Fitting an antibody Fv to a cold shock domain

The target is a CSD domain-containing protein from Pedobacter, possibly one domain of it. Cold shock domains are best known for binding single-stranded nucleic acids. The binder is an antibody Fv, a VH paired with a VL, with residues numbered sequentially along each chain. Every structure and outcome below was computed by a prediction model, and none has been tested at the bench.

Target: MRLGTVKFYDDEKGFGLITPSNGGKDLVVSAQGLVDKIKTKNIVVFDLNFSNSNVEVIKVSVLKS
Starting design: VH: EVQLVESGGGLVQPGGSLRLSCAASGFTFDIAEIHWVRQAPGKGLEWVASIRIIRGKTSYADSVKGRFTISADTSKNTAYLQMNSLRAEDTAVYYCARSGQYSVYNFFPYWGQGTLVTVSS VL: DIQMTQSPSSLSASVGDRVTITCRASQSIDDELAWYQQKPGKAPKLLIYSARYLSSGVPSRFSGSRSGTDFTLTISSLQPEDFATYYCQQDNGTPVPLITFGQGTKVEIK

Predicted structure:
Amino acid sequence: MRLGTVKFYDDEKGFGLITPSNGGKDLVVSAQGLVDKIKTKNIVVFDLNFSNSNVEVIKVSVLKS
Amino acid sequence: EVQLVESGGGLVQPGGSLRLSCAASGFTFDIAEIHWVRQAPGKGLEWVASIRIIRGKTSYADSVKGRFTISADTSKNTAYLQMNSLRAEDTAVYYCARSGQYSVYNFFPYWGQGTLVTVSS
Amino acid sequence: DIQMTQSPSSLSASVGDRVTITCRASQSIDDELAWYQQKPGKAPKLLIYSARYLSSGVPSRFSGSRSGTDFTLTISSLQPEDFATYYCQQDNGTPVPLITFGQGTKVEIK
Repeated sequence: MRLGTVKFYDDEKGFGLITPSNGGKDLVVSAQGLVDKIKTKNIVVFDLNFSNSNVEVIKVSVLKS
Repeated sequence: EVQLVESGGGLVQPGGSLRLSCAASGFTFDIAEIHWVRQAPGKGLEWVASIRIIRGKTSYADSVKGRFTISADTSKNTAYLQMNSLRAEDTAVYYCARSGQYSVYNFFPYWGQGTLVTVSS
Repeated sequence: DIQMTQSPSSLSASVGDRVTITCRASQSIDDELAWYQQKPGKAPKLLIYSARYLSSGVPSRFSGSRSGTDFTLTISSLQPEDFATYYCQQDNGTPVPLITFGQGTKVEIK
């Protein structure tokens, strides 16, 4: 389980960026990776999926505030 | 059906300039991270530059900083490598490569065919 | 910068042999390492990503493993099409990507 902050999410284009809390580059997230609707500054938890020669962000959930 | 096609290679004198193109298709270009990797004749692979298109963030190997500029034109689905002040040691086949779509890490399942740049007097 | 030291630089092997190639990172890179195969005149082909995951379409005779900063590519039973040069590649995972390839290992027919 990983933590991050939503930098932005574009509802029309169906993608956005999450800044991981432990450092590293901003991660692209698609609509398919979301459990919750997300917006700028949301703190999220997420997992990684290893499939099809790819490592993707999945199961993105918002920590309630 | 991901395709990357490099063009613009050729023979150029030291100190000269050349612009390489990487025409992309079969994926969402706006969110891609495009890399240039070169290989001198008979030598290994050397990473050159990258652009993360969503934010326009660029990075360069020390060997090319200040001389090469990577850019992208989303209206043409094309990345570019502008190479200035070319040196003999820049002679190589230049590949464009892409990480997996939505990828956390820069591992390259997709490569172009390469374009040869020869820097010689 | 992270340096990748790949060994051996070349090896000769027969069809059916088990082949092992190693890369050592100069500092910890977690599992952020890939292996590529390259044949003359062709672009590299991704074999293994994240140290141990098989890329799509790659035969199961290829495998990857990690012990600390030592990474291993193994071909369990070498086939005629496996004679090529192999490269490891790291991604350091920082906000400013710095990507480094090993020097390569040429696998030749004995």

In the starting model, VH covered most of the site. I31 and I54 lay on target F15, with I54 also reaching F8 and L17. E33 formed a salt bridge with target K25, while R52 and R55 sat near target K25 and K7, like charges facing like. In CDR-H3, Y102 rested on V28, S30 and E56, and V104 paired backbone to backbone with V55. VL held the other edge: Y49, S50 and Y53 lay against the stretch from F50 to V55, and S55 and S56 hydrogen-bonded to S53. Each round applied one or more substitutions to the incumbent, the best design so far.

Round 1. Three substitutions were made together: VH R52N + Y102E and VL S50E. R52 in CDR-H2 had hydrogen-bonded to the backbone of target D26 while sitting near K25; Y102 in CDR-H3 had covered V28, S30 and E56; S50 in CDR-L2 had touched F50. Predicted affinity was lower, and the incumbent stayed. The model could not place the new side chains reliably. An acid beside target E56 may have been unwelcome, but the round cannot say which substitution did the harm.

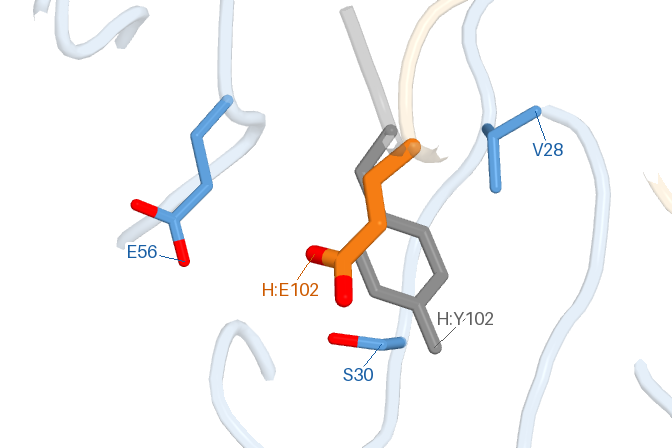
VH Y102E beside target V28, S30 and E56, with the old side chain in gray, the new one in orange and the target's residues in blue. These views use one predicted model apiece and draw its polar contacts as dashes; the discussion ignores those that don't recur across predictions.

Round 2. VH E33D shortened an acidic side chain in CDR-H1, where E33 had formed a salt bridge with target K25. The change was predicted to be harmless, neither gaining nor losing ground, so the incumbent was kept. D33 had only slight contact with K25, but VL D91 now formed a salt bridge with that lysine, while VH N106 lost its hydrogen bond to K25 and VL P95 left G24. Probably the lysine still had enough negative charge nearby.

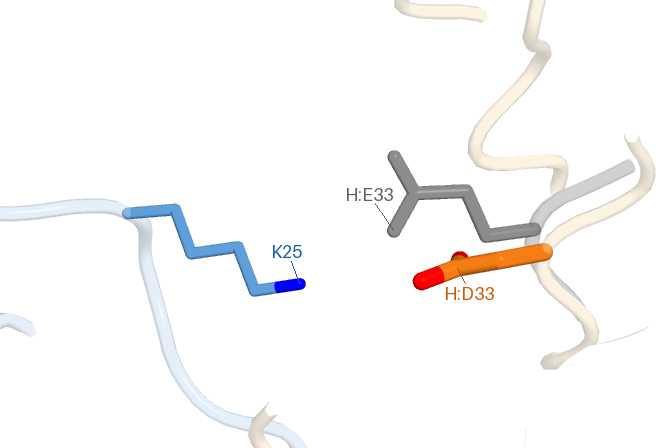
VH E33D near target K25.

Round 3. VL Y53I replaced an aromatic residue in CDR-L2 that had lain against target F50. The variant scored below the incumbent, which remained in place. No trustworthy position emerged for I53. A likely reason is the loss of the aromatic ring that had faced the target's phenylalanine.

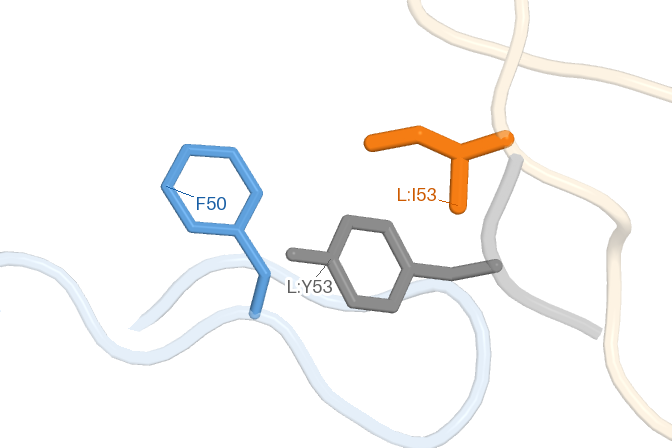
VL Y53I near target F50.

Round 4. VH I54R put a long, charged side chain in CDR-H2, where I54 had rested on target F8, F15 and L17. The substitution was computed to be unfavorable, and the incumbent stood. The model gave no dependable placement for R54. A positive charge probably suits this greasy patch poorly.

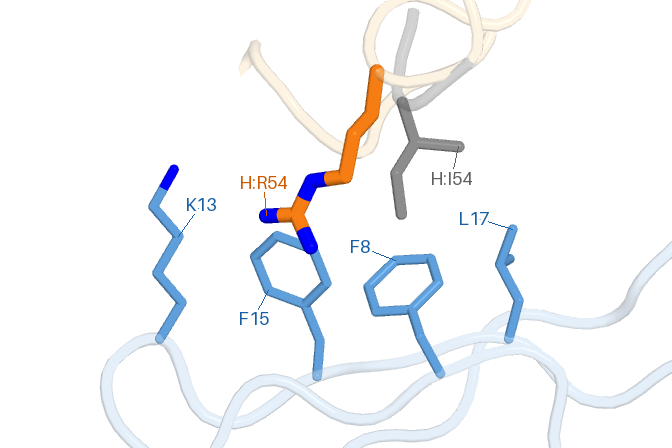
VH I54R, laid onto the earlier design's pose, near target F8, K13, F15 and L17.

Round 5. VH I54V returned to the same position with a smaller hydrophobic residue, again replacing the isoleucine that had covered F8, F15 and L17. Predicted affinity was essentially unchanged, so the incumbent was retained. V54 kept its contact with F15 but not those with F8 and L17. Staying hydrophobic seems to have mattered more here than filling all the space.

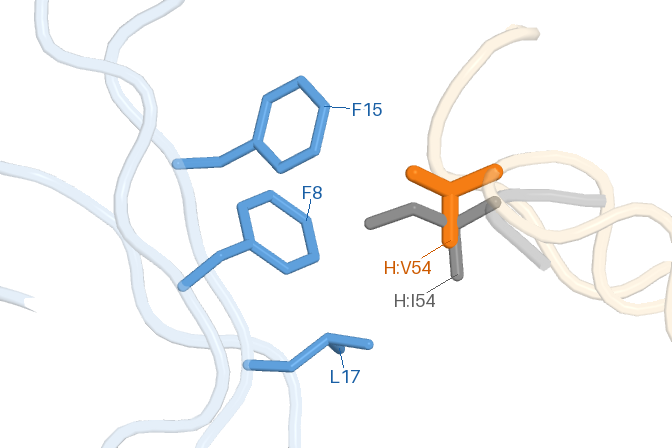
VH I54V near target F8, F15 and L17.

Round 6. VL S56R exchanged a small polar residue in CDR-L2 for a large, charged one. S56 had hydrogen-bonded to target S53 through its own backbone. The variant scored level with the incumbent, which was not replaced. R56 kept the same backbone hydrogen bond, which may explain why the new side chain made so little difference.

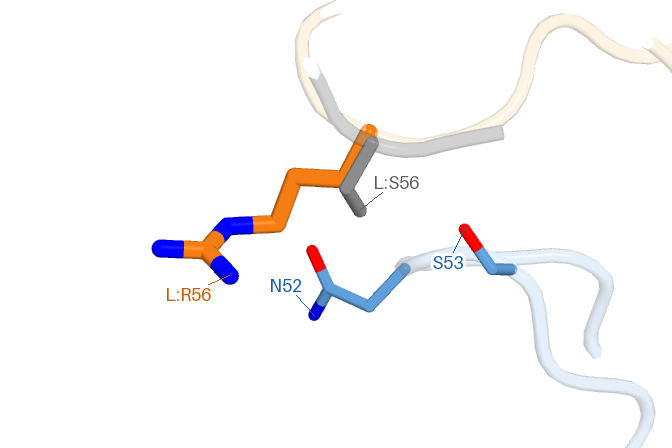
VL S56R near target N52 and S53.

Round 7. VH P109V changed a residue late in CDR-H3 that had only grazed target S53. Predicted affinity rose, and the variant became the incumbent. V109 touched S53 just as lightly. Elsewhere, VH V104 reached L48 and VL Y49 gained a hydrogen bond to the backbone of S53, while contacts from VH Q101 to N54, VH N106 to K25 and VL P95 to G24 were lost. These mixed changes do not settle the cause; release from proline's rigidity is one possibility.

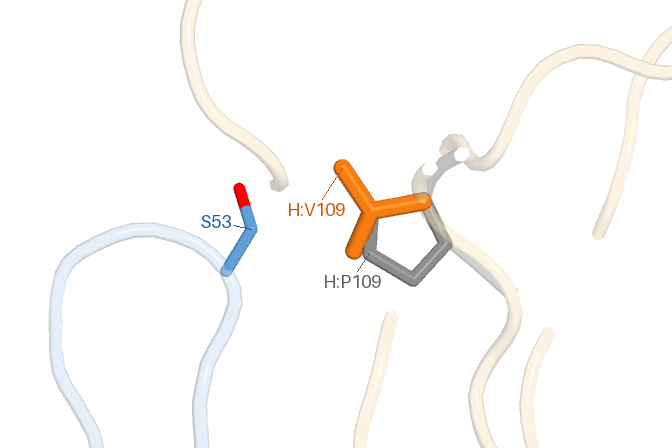
VH P109V near target S53.

Round 8. VL G93N gave a side chain to a CDR-L3 position where glycine had made no steady contact with the target. The substitution was predicted to be helpful, and the new design became the incumbent. N93 came within light touch of G24 and K25. The added polar side chain may have suited that loop, though such slight contact is thin evidence.

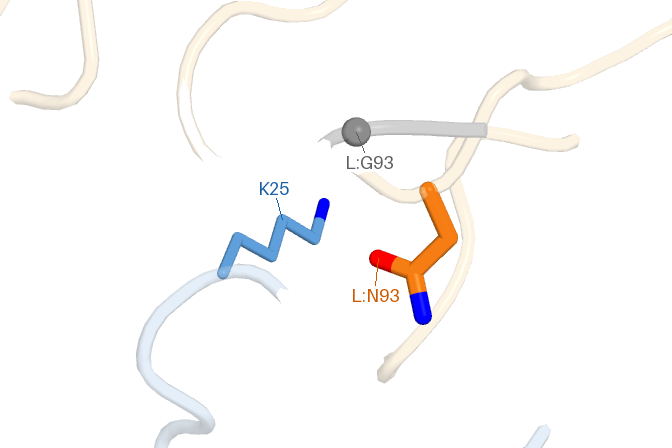
VL G93N near target K25.

Round 9. VL S56A removed a hydroxyl from CDR-L2. In the incumbent, S56 had bonded to target S53 through both its backbone and its side chain. Predicted affinity held steady, and the incumbent stayed. A56 kept the backbone hydrogen bond and lost the one from the side chain, which was evidently worth little in the model.

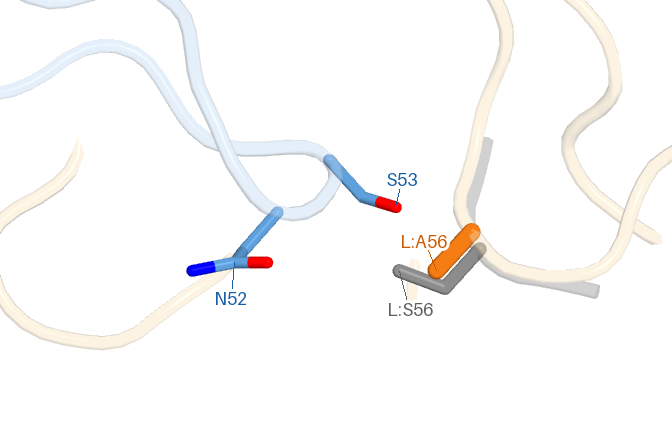
VL S56A near target N52 and S53.

Round 10. VH G100R placed a large, charged residue early in CDR-H3, where G100 had only brushed target N54. Predicted affinity was far lower, and the incumbent was kept. The pose of R100 could not be trusted. The likeliest problem is bulk, since glycine had left a space that arginine would have to share with the target.

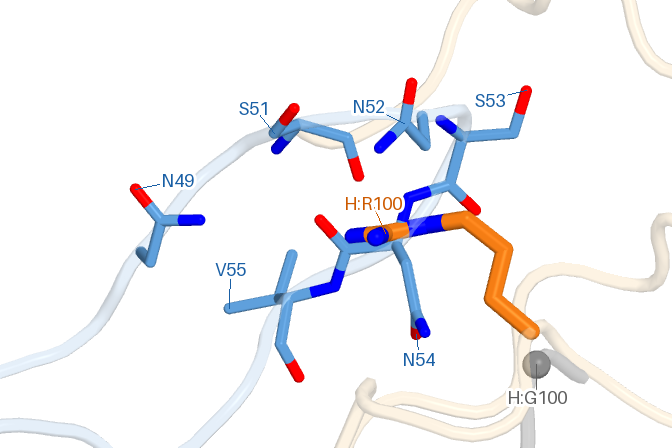
VH G100R, laid onto the earlier design's pose, near target N49, S51, N52, S53, N54 and V55.

Round 11. Three substitutions came together: VH R55Y + Q101G and VL N93F. R55 in CDR-H2 had rested on target F8 and L17 with its charge near K7; Q101 in CDR-H3 had lightly touched N54; N93 in CDR-L3 had done the same with G24 and K25. The combination was computed to be strongly unfavorable, and the incumbent held. None of the new side chains was placed with confidence. The contacts do not explain the size of the drop, and blame cannot be divided among the three.

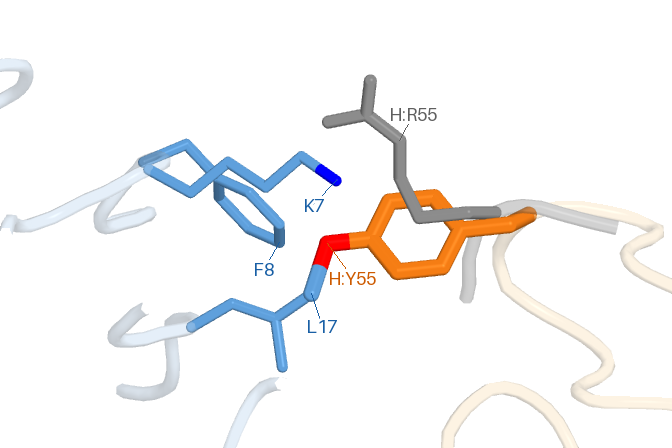
VH R55Y near target K7, F8 and L17.

Round 12. VH R52D reversed a charge in CDR-H2, where R52 had hydrogen-bonded to the backbone of target D26. The variant scored far above the incumbent and took its place. D52 itself made no steady contact. Around it, VH R55 moved from K7 to lie against K25, and VH D30 reached F15, while V104 lost its backbone hydrogen bond to K25. Exchanging a positive charge for a negative one near the target's lysines probably eased repulsion.

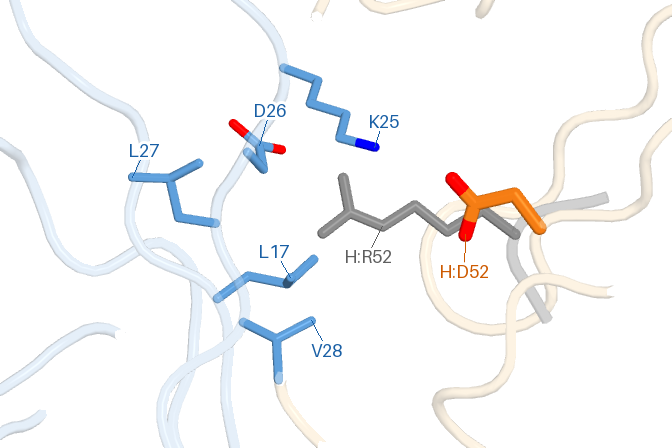
VH R52D near target L17, K25, D26, L27 and V28.

Round 13. VH Y102M replaced the CDR-H3 tyrosine on target V28, S30 and E56 with a flexible hydrophobic residue. Predicted affinity fell, so the incumbent remained. M102 touched the same three residues, and V104 added contact with E56, though D30 lost F15. The contact list therefore does not account for the result; the missing aromatic ring may.

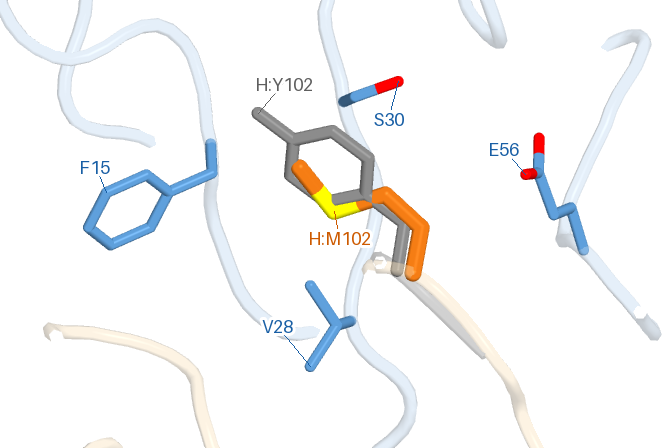
VH Y102M near target F15, V28, S30 and E56.

Round 14. Three VH substitutions arrived together: A32S in CDR-H1, I53L in CDR-H2 and G100K in CDR-H3. A32 and I53 had made no steady contact with the target, and G100 had only skimmed N54. The combination was predicted to be helpful and became the incumbent. K100 hydrogen-bonded to the backbone of N52 and lay against S53 and N54, while S32 and L53 still made no steady contact. Contacts from D30 to F15, I54 to F8 and V109 to S53 disappeared. The long polar lysine may have contributed, but the round does not isolate it.

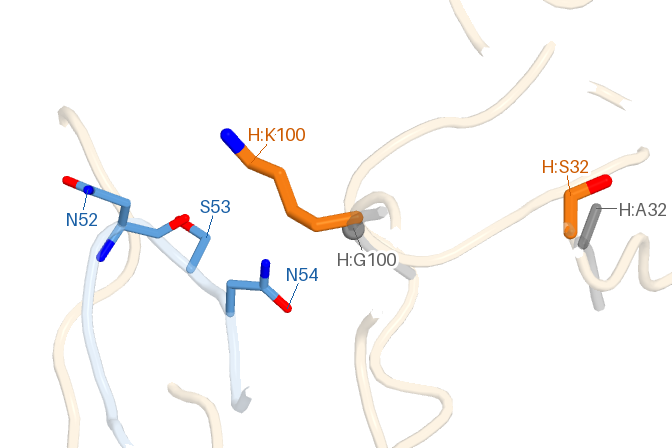
VH G100K and A32S near target N52, S53 and N54.

Round 15. VL N93G took CDR-L3 back to glycine, removing a side chain that had lightly touched target G24 and K25. Predicted affinity was about the same, and the incumbent stayed. G93 made no steady contact. So slight a touch probably left little to lose, and the earlier benefit of N93 may have depended on the design around it.

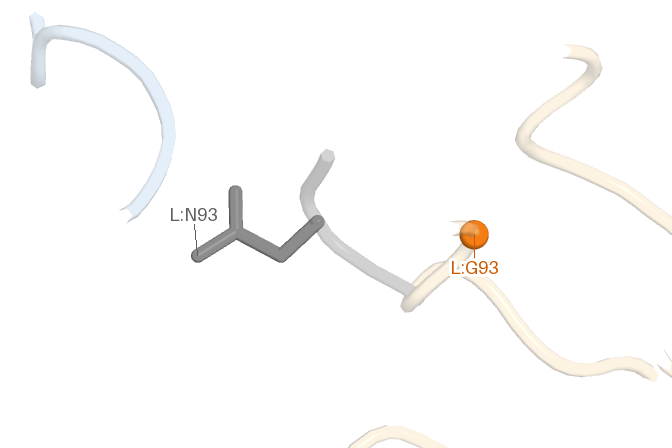
VL N93G, with the old binder laid onto the new pose and no target residue close enough to be drawn.

The overall best was thus the design from round 14, which scored far above the start. It carries VH A32S + R52D + I53L + G100K + P109V and VL G93N.

Final design: VH: EVQLVESGGGLVQPGGSLRLSCAASGFTFDISEIHWVRQAPGKGLEWVASIDLIRGKTSYADSVKGRFTISADTSKNTAYLQMNSLRAEDTAVYYCARSKQYSVYNFFVYWGQGTLVTVSS VL: DIQMTQSPSSLSASVGDRVTITCRASQSIDDELAWYQQKPGKAPKLLIYSARYLSSGVPSRFSGSRSGTDFTLTISSLQPEDFATYYCQQDNNTPVPLITFGQGTKVEIK

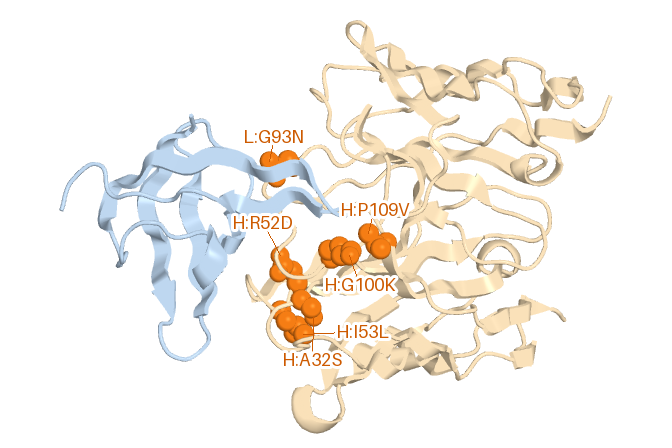
The whole final complex, with the target in pale blue, the binder in pale orange and the side chains that differ from the start as orange spheres.

What this target wants from a binder, as far as the predictions show, is a greasy and aromatic core with well-placed charge around it. At VH 54, facing F15 and L17, they favor a branched hydrophobic residue: isoleucine and valine did equally well, and arginine did worse. VH 102, over V28 and S30, favors tyrosine; methionine was worse, and glutamate was too, though in company. VL 53 favors an aromatic partner for F50.

Around K25, the predictions favor acids. Either glutamate or aspartate served at VH 33, and aspartate at VH 52 brought a large predicted gain without steady contact of its own. VH R55 is an exception worth keeping: in the final model it lies along L17 and K25 and hydrogen-bonds to the backbone of D26, and the one change there came in a losing combination.

At VH 100, arginine alone was strongly disfavored, whereas lysine appeared in a favorable trio in a later design, so its value remains uncertain. Valine is favored over proline at VH 109, for reasons the contacts leave open. VL 56 needs only its backbone, since serine, alanine and arginine performed alike, and asparagine at VL 93 is optional in the final setting. The main things to avoid are charge on the greasy patch, lost aromatic rings and needless positive charge beside the lysines.